# Fitting a Helical Minibinder to RsmD

How can a small protein grip a surface that mixes charges, exposed backbone and nonpolar side chains? Each polar group it covers gives up water and needs a partner in return. That is the problem posed by this site on RsmD, the 16S rRNA (guanine(966)-N(2))-methyltransferase from Savagea.

Target sequence: MRIIAGTCRGMKLQTLQGETTRPTSDKVKESLFNRIGPYFDGGIVVDLFGGSGALALEALSRGAEHAYIFESDRRALTTIRQNVEKTKMSSRVTIVPSRAEKSIAYLQQREVCIDYLFLDPPYEKTEYYALIAQFVEMEIMCHNAIIVCEHMSSYTLPEHYGTFQRSSEKKYGASTISIYTE

Starting binder, 63 residues: DFRRRILDAFSAIISRLRREVKREARRSGGRISRRMRRLLRAIRILNRARFDVVDIFEELDDQ

The structures and binding outcomes here are all computed predictions, with no affinity measurements behind them. Each step mutates the binder and is compared with the parent sequence, the best design so far.

## Step 1: Ile43→Met and Glu58→Asp

On the binder's second helix, Ile43 rests against target Asn144, while Glu58 hydrogen-bonds to target Ser31 and forms salt bridges with Arg35 and Lys170. What happens if one lengthens and the other shortens?

Prediction: The pair ranks lower and is dropped. Neither new residue can be placed reliably. Aspartate may fall short of its partners, but either mutation could be responsible.

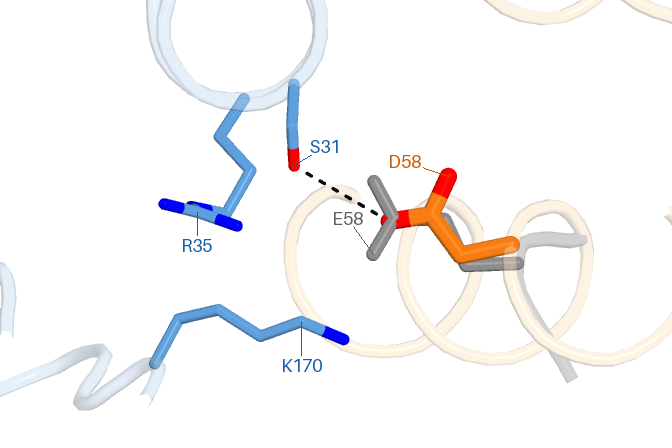
Glu58→Asp beside Ser31, Arg35 and Lys170, with the old side chain gray, the new one orange and target residues blue. These views use one predicted model apiece and draw its polar contacts as dashes; some don't hold up in repeat predictions, and the text doesn't count them.

## Step 2: Ile43→Thr

Ile43 leans on target Asn144. How does a smaller, polar side chain fare?

Prediction: It ranks higher and joins the parent sequence. Threonine keeps that contact, and binder Val21 and Lys22 now reach target His143 and Asp115, respectively. A small hydroxyl-bearing residue may suit this polar neighbor better.

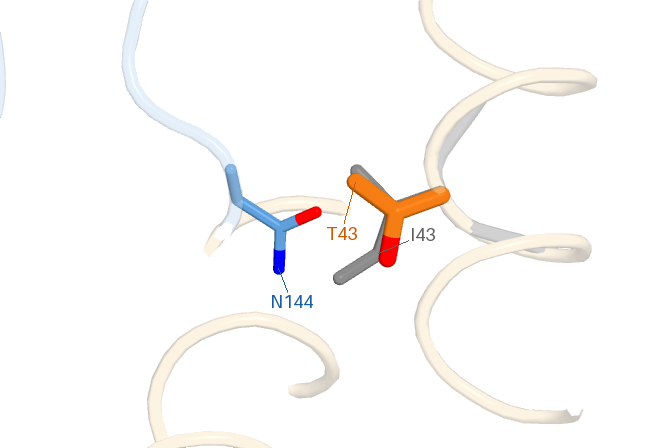
Ile43→Thr beside target Asn144.

## Step 3: Arg18→Lys and Phe51→Trp

Arg18, on the first helix, pairs with target Asp115 and hydrogen-bonds to the Asn144 backbone. Phe51, on the second, contacts target Arg35, Ser167, Ser168, Ile179 and Thr181. Are their chemical relatives interchangeable with them?

Prediction: The variant ranks far lower and is discarded. Lysine hydrogen-bonds to target Tyr116 but loses the salt bridge. Tryptophan keeps the ring's contacts and adds a hydrogen bond to the Arg35 backbone. Lost charge pairing or excess bulk could be the cause.

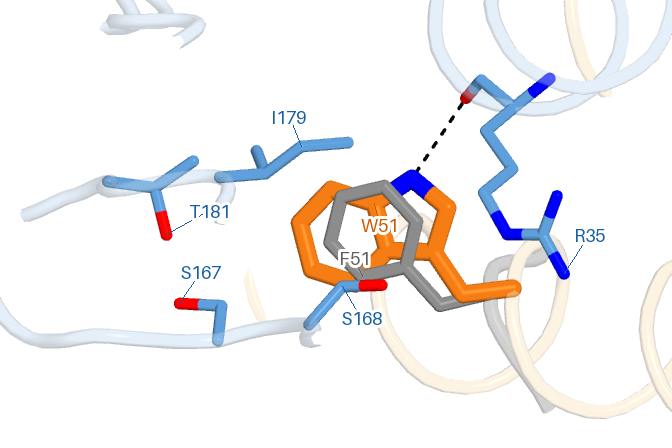
Phe51→Trp among target Arg35, Ser167, Ser168, Ile179 and Thr181.

## Step 4: Phe51→Ile

Phe51 spans from target Arg35 to the strands carrying Ser167 and Ile179. What if a branched chain replaces the ring?

Prediction: This mutation is predicted to improve binding and is kept. Isoleucine touches only Arg35, Ser167 and Ser168. Elsewhere, binder Leu40 gains contacts with target His143 and Asn144, while step 2's added contacts disappear. Less bulk may let the helix settle differently.

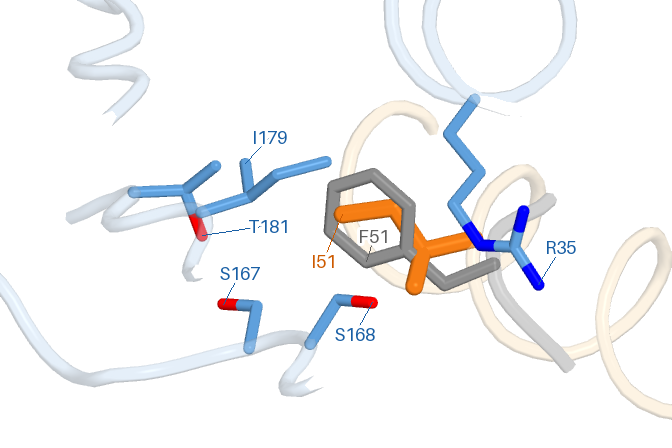
Phe51→Ile with target Arg35, Ser167, Ser168, Ile179 and Thr181.

## Step 5: Glu58→Tyr

Glu58 engages target Ser31, Arg35 and Lys170. Can a neutral aromatic residue do that job?

Prediction: Tyrosine ranks lower, so glutamate stays. The ring lies against Ser31 and Arg35, and the residue hydrogen-bonds to target Asn34, but both salt bridges vanish. This basic patch probably favors a negative charge.

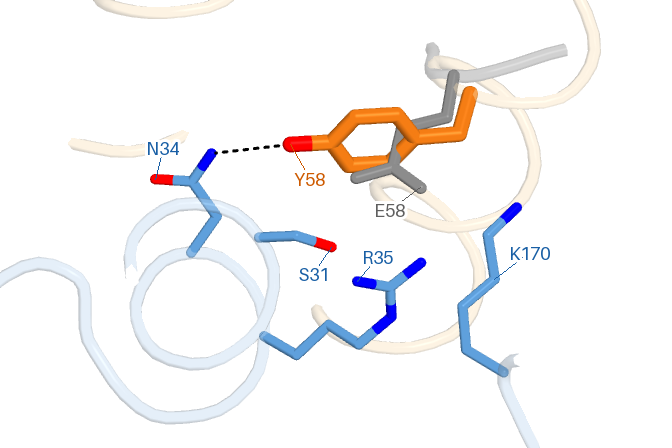
Glu58→Tyr near target Ser31, Asn34, Arg35 and Lys170.

## Step 6: Ser11→Met

Ser11, on the first helix, hydrogen-bonds to the target backbone at Gly37 and Tyr39. How does a flexible, nonpolar chain do here?

Prediction: It ranks far lower and is set aside. The model gives no dependable position for methionine, so the contacts leave the reason open.

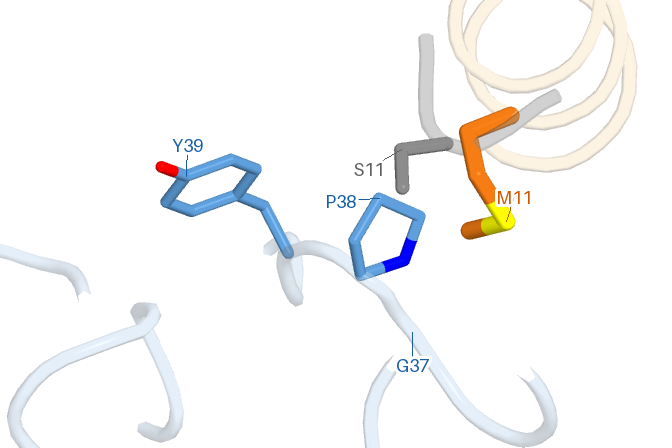
Ser11→Met beside target Gly37, Pro38 and Tyr39.

## Step 7: Arg19→Ile and Ile32→Trp

Arg19 forms a salt bridge with target Asp41, and Ile32, in the binder's loop, grazes target His143. What comes of trading charge for nonpolar surface?

Prediction: The trade is predicted to impair binding and is not kept. Tryptophan settles against His143, but isoleucine hardly reaches Asp41. The missing salt bridge is a plausible cause, though neither mutation is tested alone.

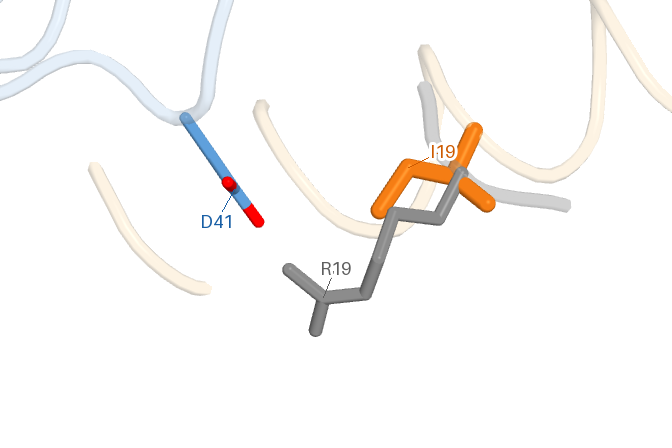
Arg19→Ile beside target Asp41.

## Step 8: Leu7→Ile

Leu7, on the first helix, sits against target Asn34 and Pro38. Does moving its branch point matter?

Prediction: The ranking is about the same, and leucine remains. Isoleucine meets the same partners, suggesting that either shape serves.

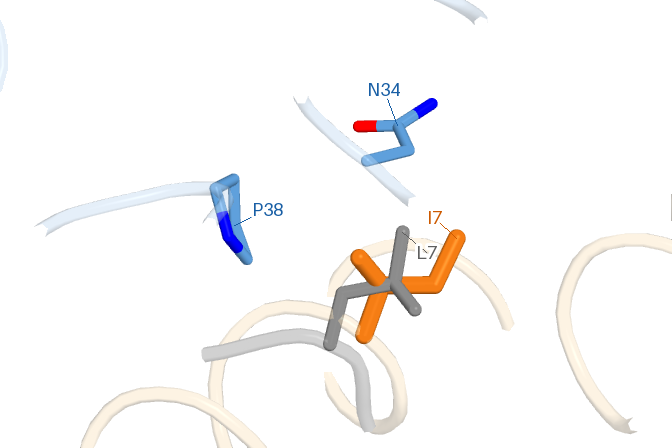
Leu7→Ile with target Asn34 and Pro38.

## Step 9: Val54→Thr

Val54, on the second helix, contacts target Asn34 and Arg35. What does swapping a methyl for a hydroxyl do?

Prediction: Threonine ranks lower, and valine stays. The partners are unchanged and no hydrogen bond to the target appears, so the hydroxyl may lose water without compensation.

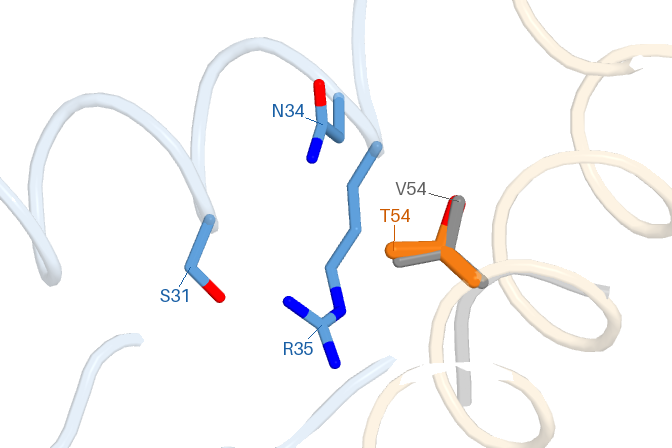
Val54→Thr near target Ser31, Asn34 and Arg35.

## Step 10: Arg44→Lys

Arg44 lies against target Glu182. Does the type of positive group count?

Prediction: Little changes in rank, and arginine is retained. Lysine makes the same contact, perhaps because a long basic chain of either kind is enough.

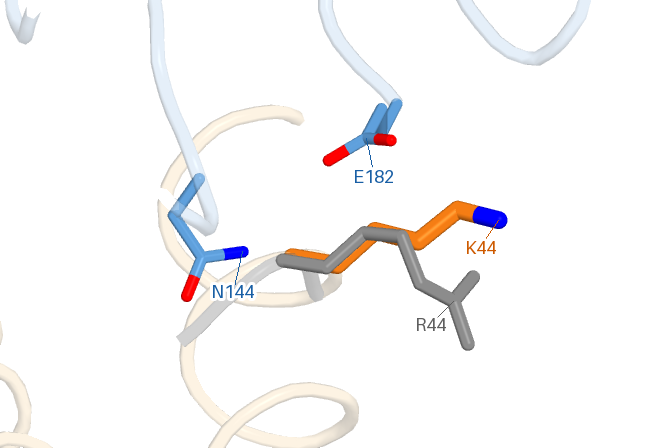
Arg44→Lys near target Asn144 and Glu182.

## Step 11: Ser11→Phe and Asn47→Ser

Ser11 bonds to the backbone of target Gly37 and Tyr39, while Asn47, on the second helix, brushes target Asn144 and Ile146. What follows from enlarging one and trimming the other?

Prediction: The pair ranks about level and is not adopted. Phenylalanine lies along target Tyr39, Phe40 and Asp41, and the new serine just skims Ile146. Ring packing may offset the lost hydrogen bonds, so size alone seems unlikely to explain methionine's result.

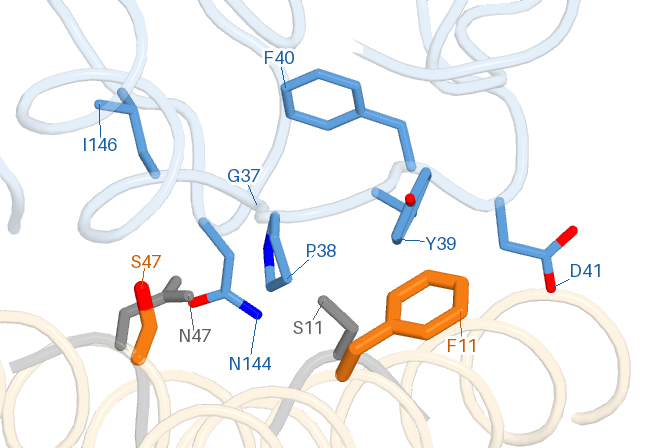
Ser11→Phe and Asn47→Ser with target Gly37 through Asp41, Asn144 and Ile146.

## Step 12: Arg48→Asn and Arg50→Met

On the second helix, Arg48 lightly touches target Gln165 and Ser167. Arg50 hydrogen-bonds to the target backbone at Arg35, Ile36 and Gly37. Can neutral residues stand in?

Prediction: The variant ranks far lower and is rejected. Asparagine gains hydrogen bonds to target Ser167 and Thr181, but methionine makes only glancing contacts, and binder Arg18 loses its salt bridge. Arginine's multiple donors suit backbone carbonyls, making position 50 the likelier, though unproven, cause.

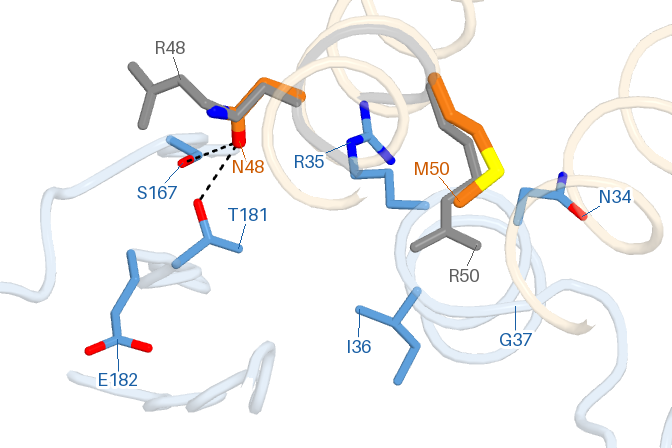
Arg50→Met and Arg48→Asn with target Asn34 through Gly37, Ser167, Thr181 and Glu182.

## Step 13: Leu40→Asn

Leu40, on the second helix, contacts target His143, and a backbone hydrogen bond links it to Asn144. How does an amide compare?

Prediction: It ranks about the same, leaving the parent sequence unchanged. Asparagine hydrogen-bonds to Asn144 but gives up His143, possibly an even exchange.

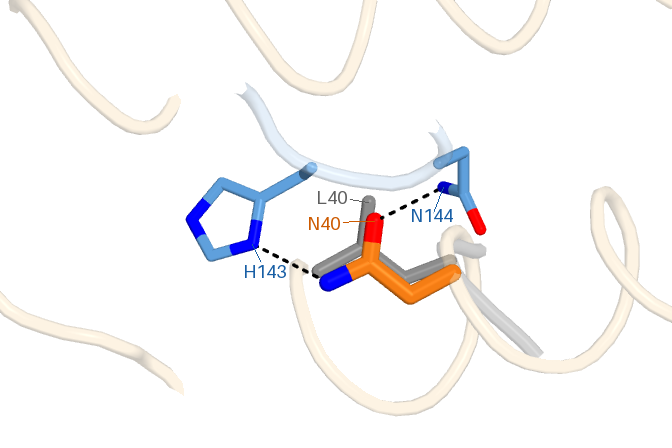
Leu40→Asn beside target His143 and Asn144.

## Step 14: Ser15→Asn and Leu40→Ile

Ser15, on the first helix, touches target Asp41, and Leu40 meets target His143 and Asn144. What do a longer polar residue and a leucine isomer bring?

Prediction: Together they rank higher, and both are carried forward. Asparagine hydrogen-bonds to the target's Tyr39 backbone and contacts Phe40 and Asp41, while isoleucine preserves leucine's contacts. Binder Arg18 regains its bond to Asn144, and Lys22 its salt bridge with Asp115. The amide's reach may help, but the credit cannot be divided.

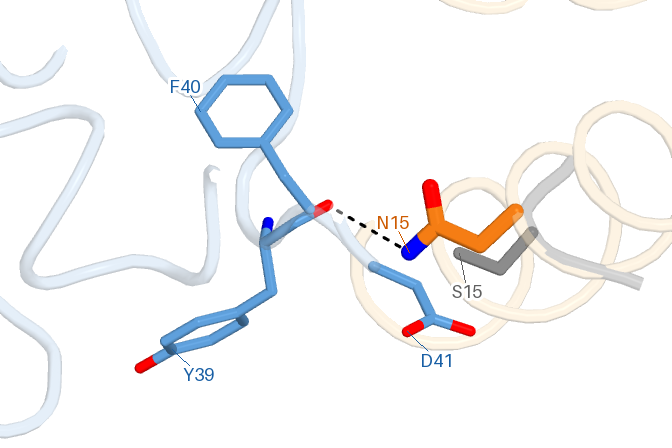
Ser15→Asn with target Tyr39, Phe40 and Asp41.

## Step 15: Ser11→Ala

Ser11 now hydrogen-bonds to the backbone of target Tyr39. What is its hydroxyl worth?

Prediction: The rank scarcely moves, and serine stays. Alanine only brushes target Gly37, Pro38 and Tyr39, so the bond appears dispensable in this setting.

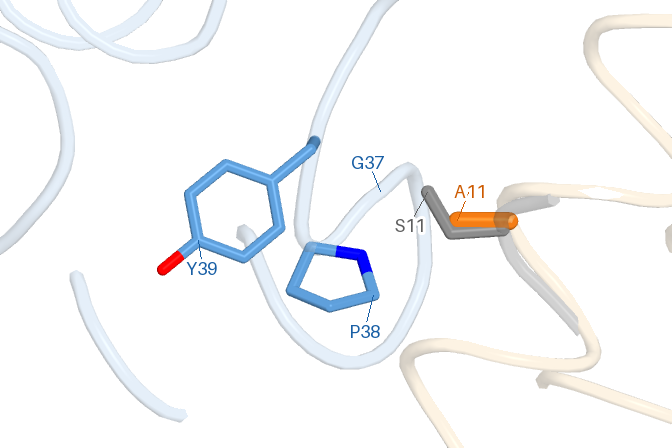
Ser11→Ala beside target Gly37, Pro38 and Tyr39.

## What this target wants

The best design carries Ser15→Asn, Leu40→Ile, Ile43→Thr and Phe51→Ile. It ranks far higher than the start, with a confidently modelled interface.

Final binder: DFRRRILDAFSAIINRLRREVKREARRSGGRISRRMRRLIRATRILNRARIDVVDIFEELDDQ

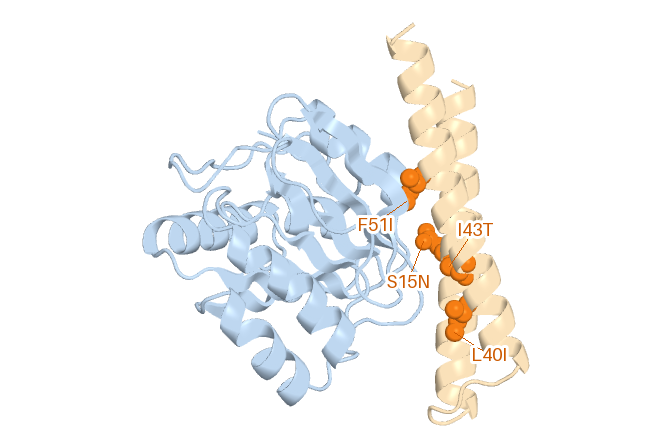
The final complex, with the target pale blue, the binder pale orange and side chains that differ from the start as orange spheres.

The predictions favor complementary charges: binder Glu58 and Asp55 facing target Arg35, with Glu58 also reaching Lys170, and binder Arg18, Arg19 and Lys22 facing target Asp115 and Asp41. They also favor hydrogen-bond donors, binder Arg50 and Asn15, along the target backbone from Arg35 to Tyr39. Of these positions, only 58 is tested alone.

Compact side chains are preferred on the second helix: threonine at 43 beside target Asn144, and nonpolar isoleucine at 51 and valine at 54 against target Arg35. Positions 7, 40 and 44 tolerate the alternatives tried.

The predictions argue against tyrosine at 58, threonine at 54 and methionine at 11 and, less certainly, against tryptophan at 51 or replacing arginine at 18, 19 or 50. On this surface, a residue with more contacts does not necessarily make a design rank higher.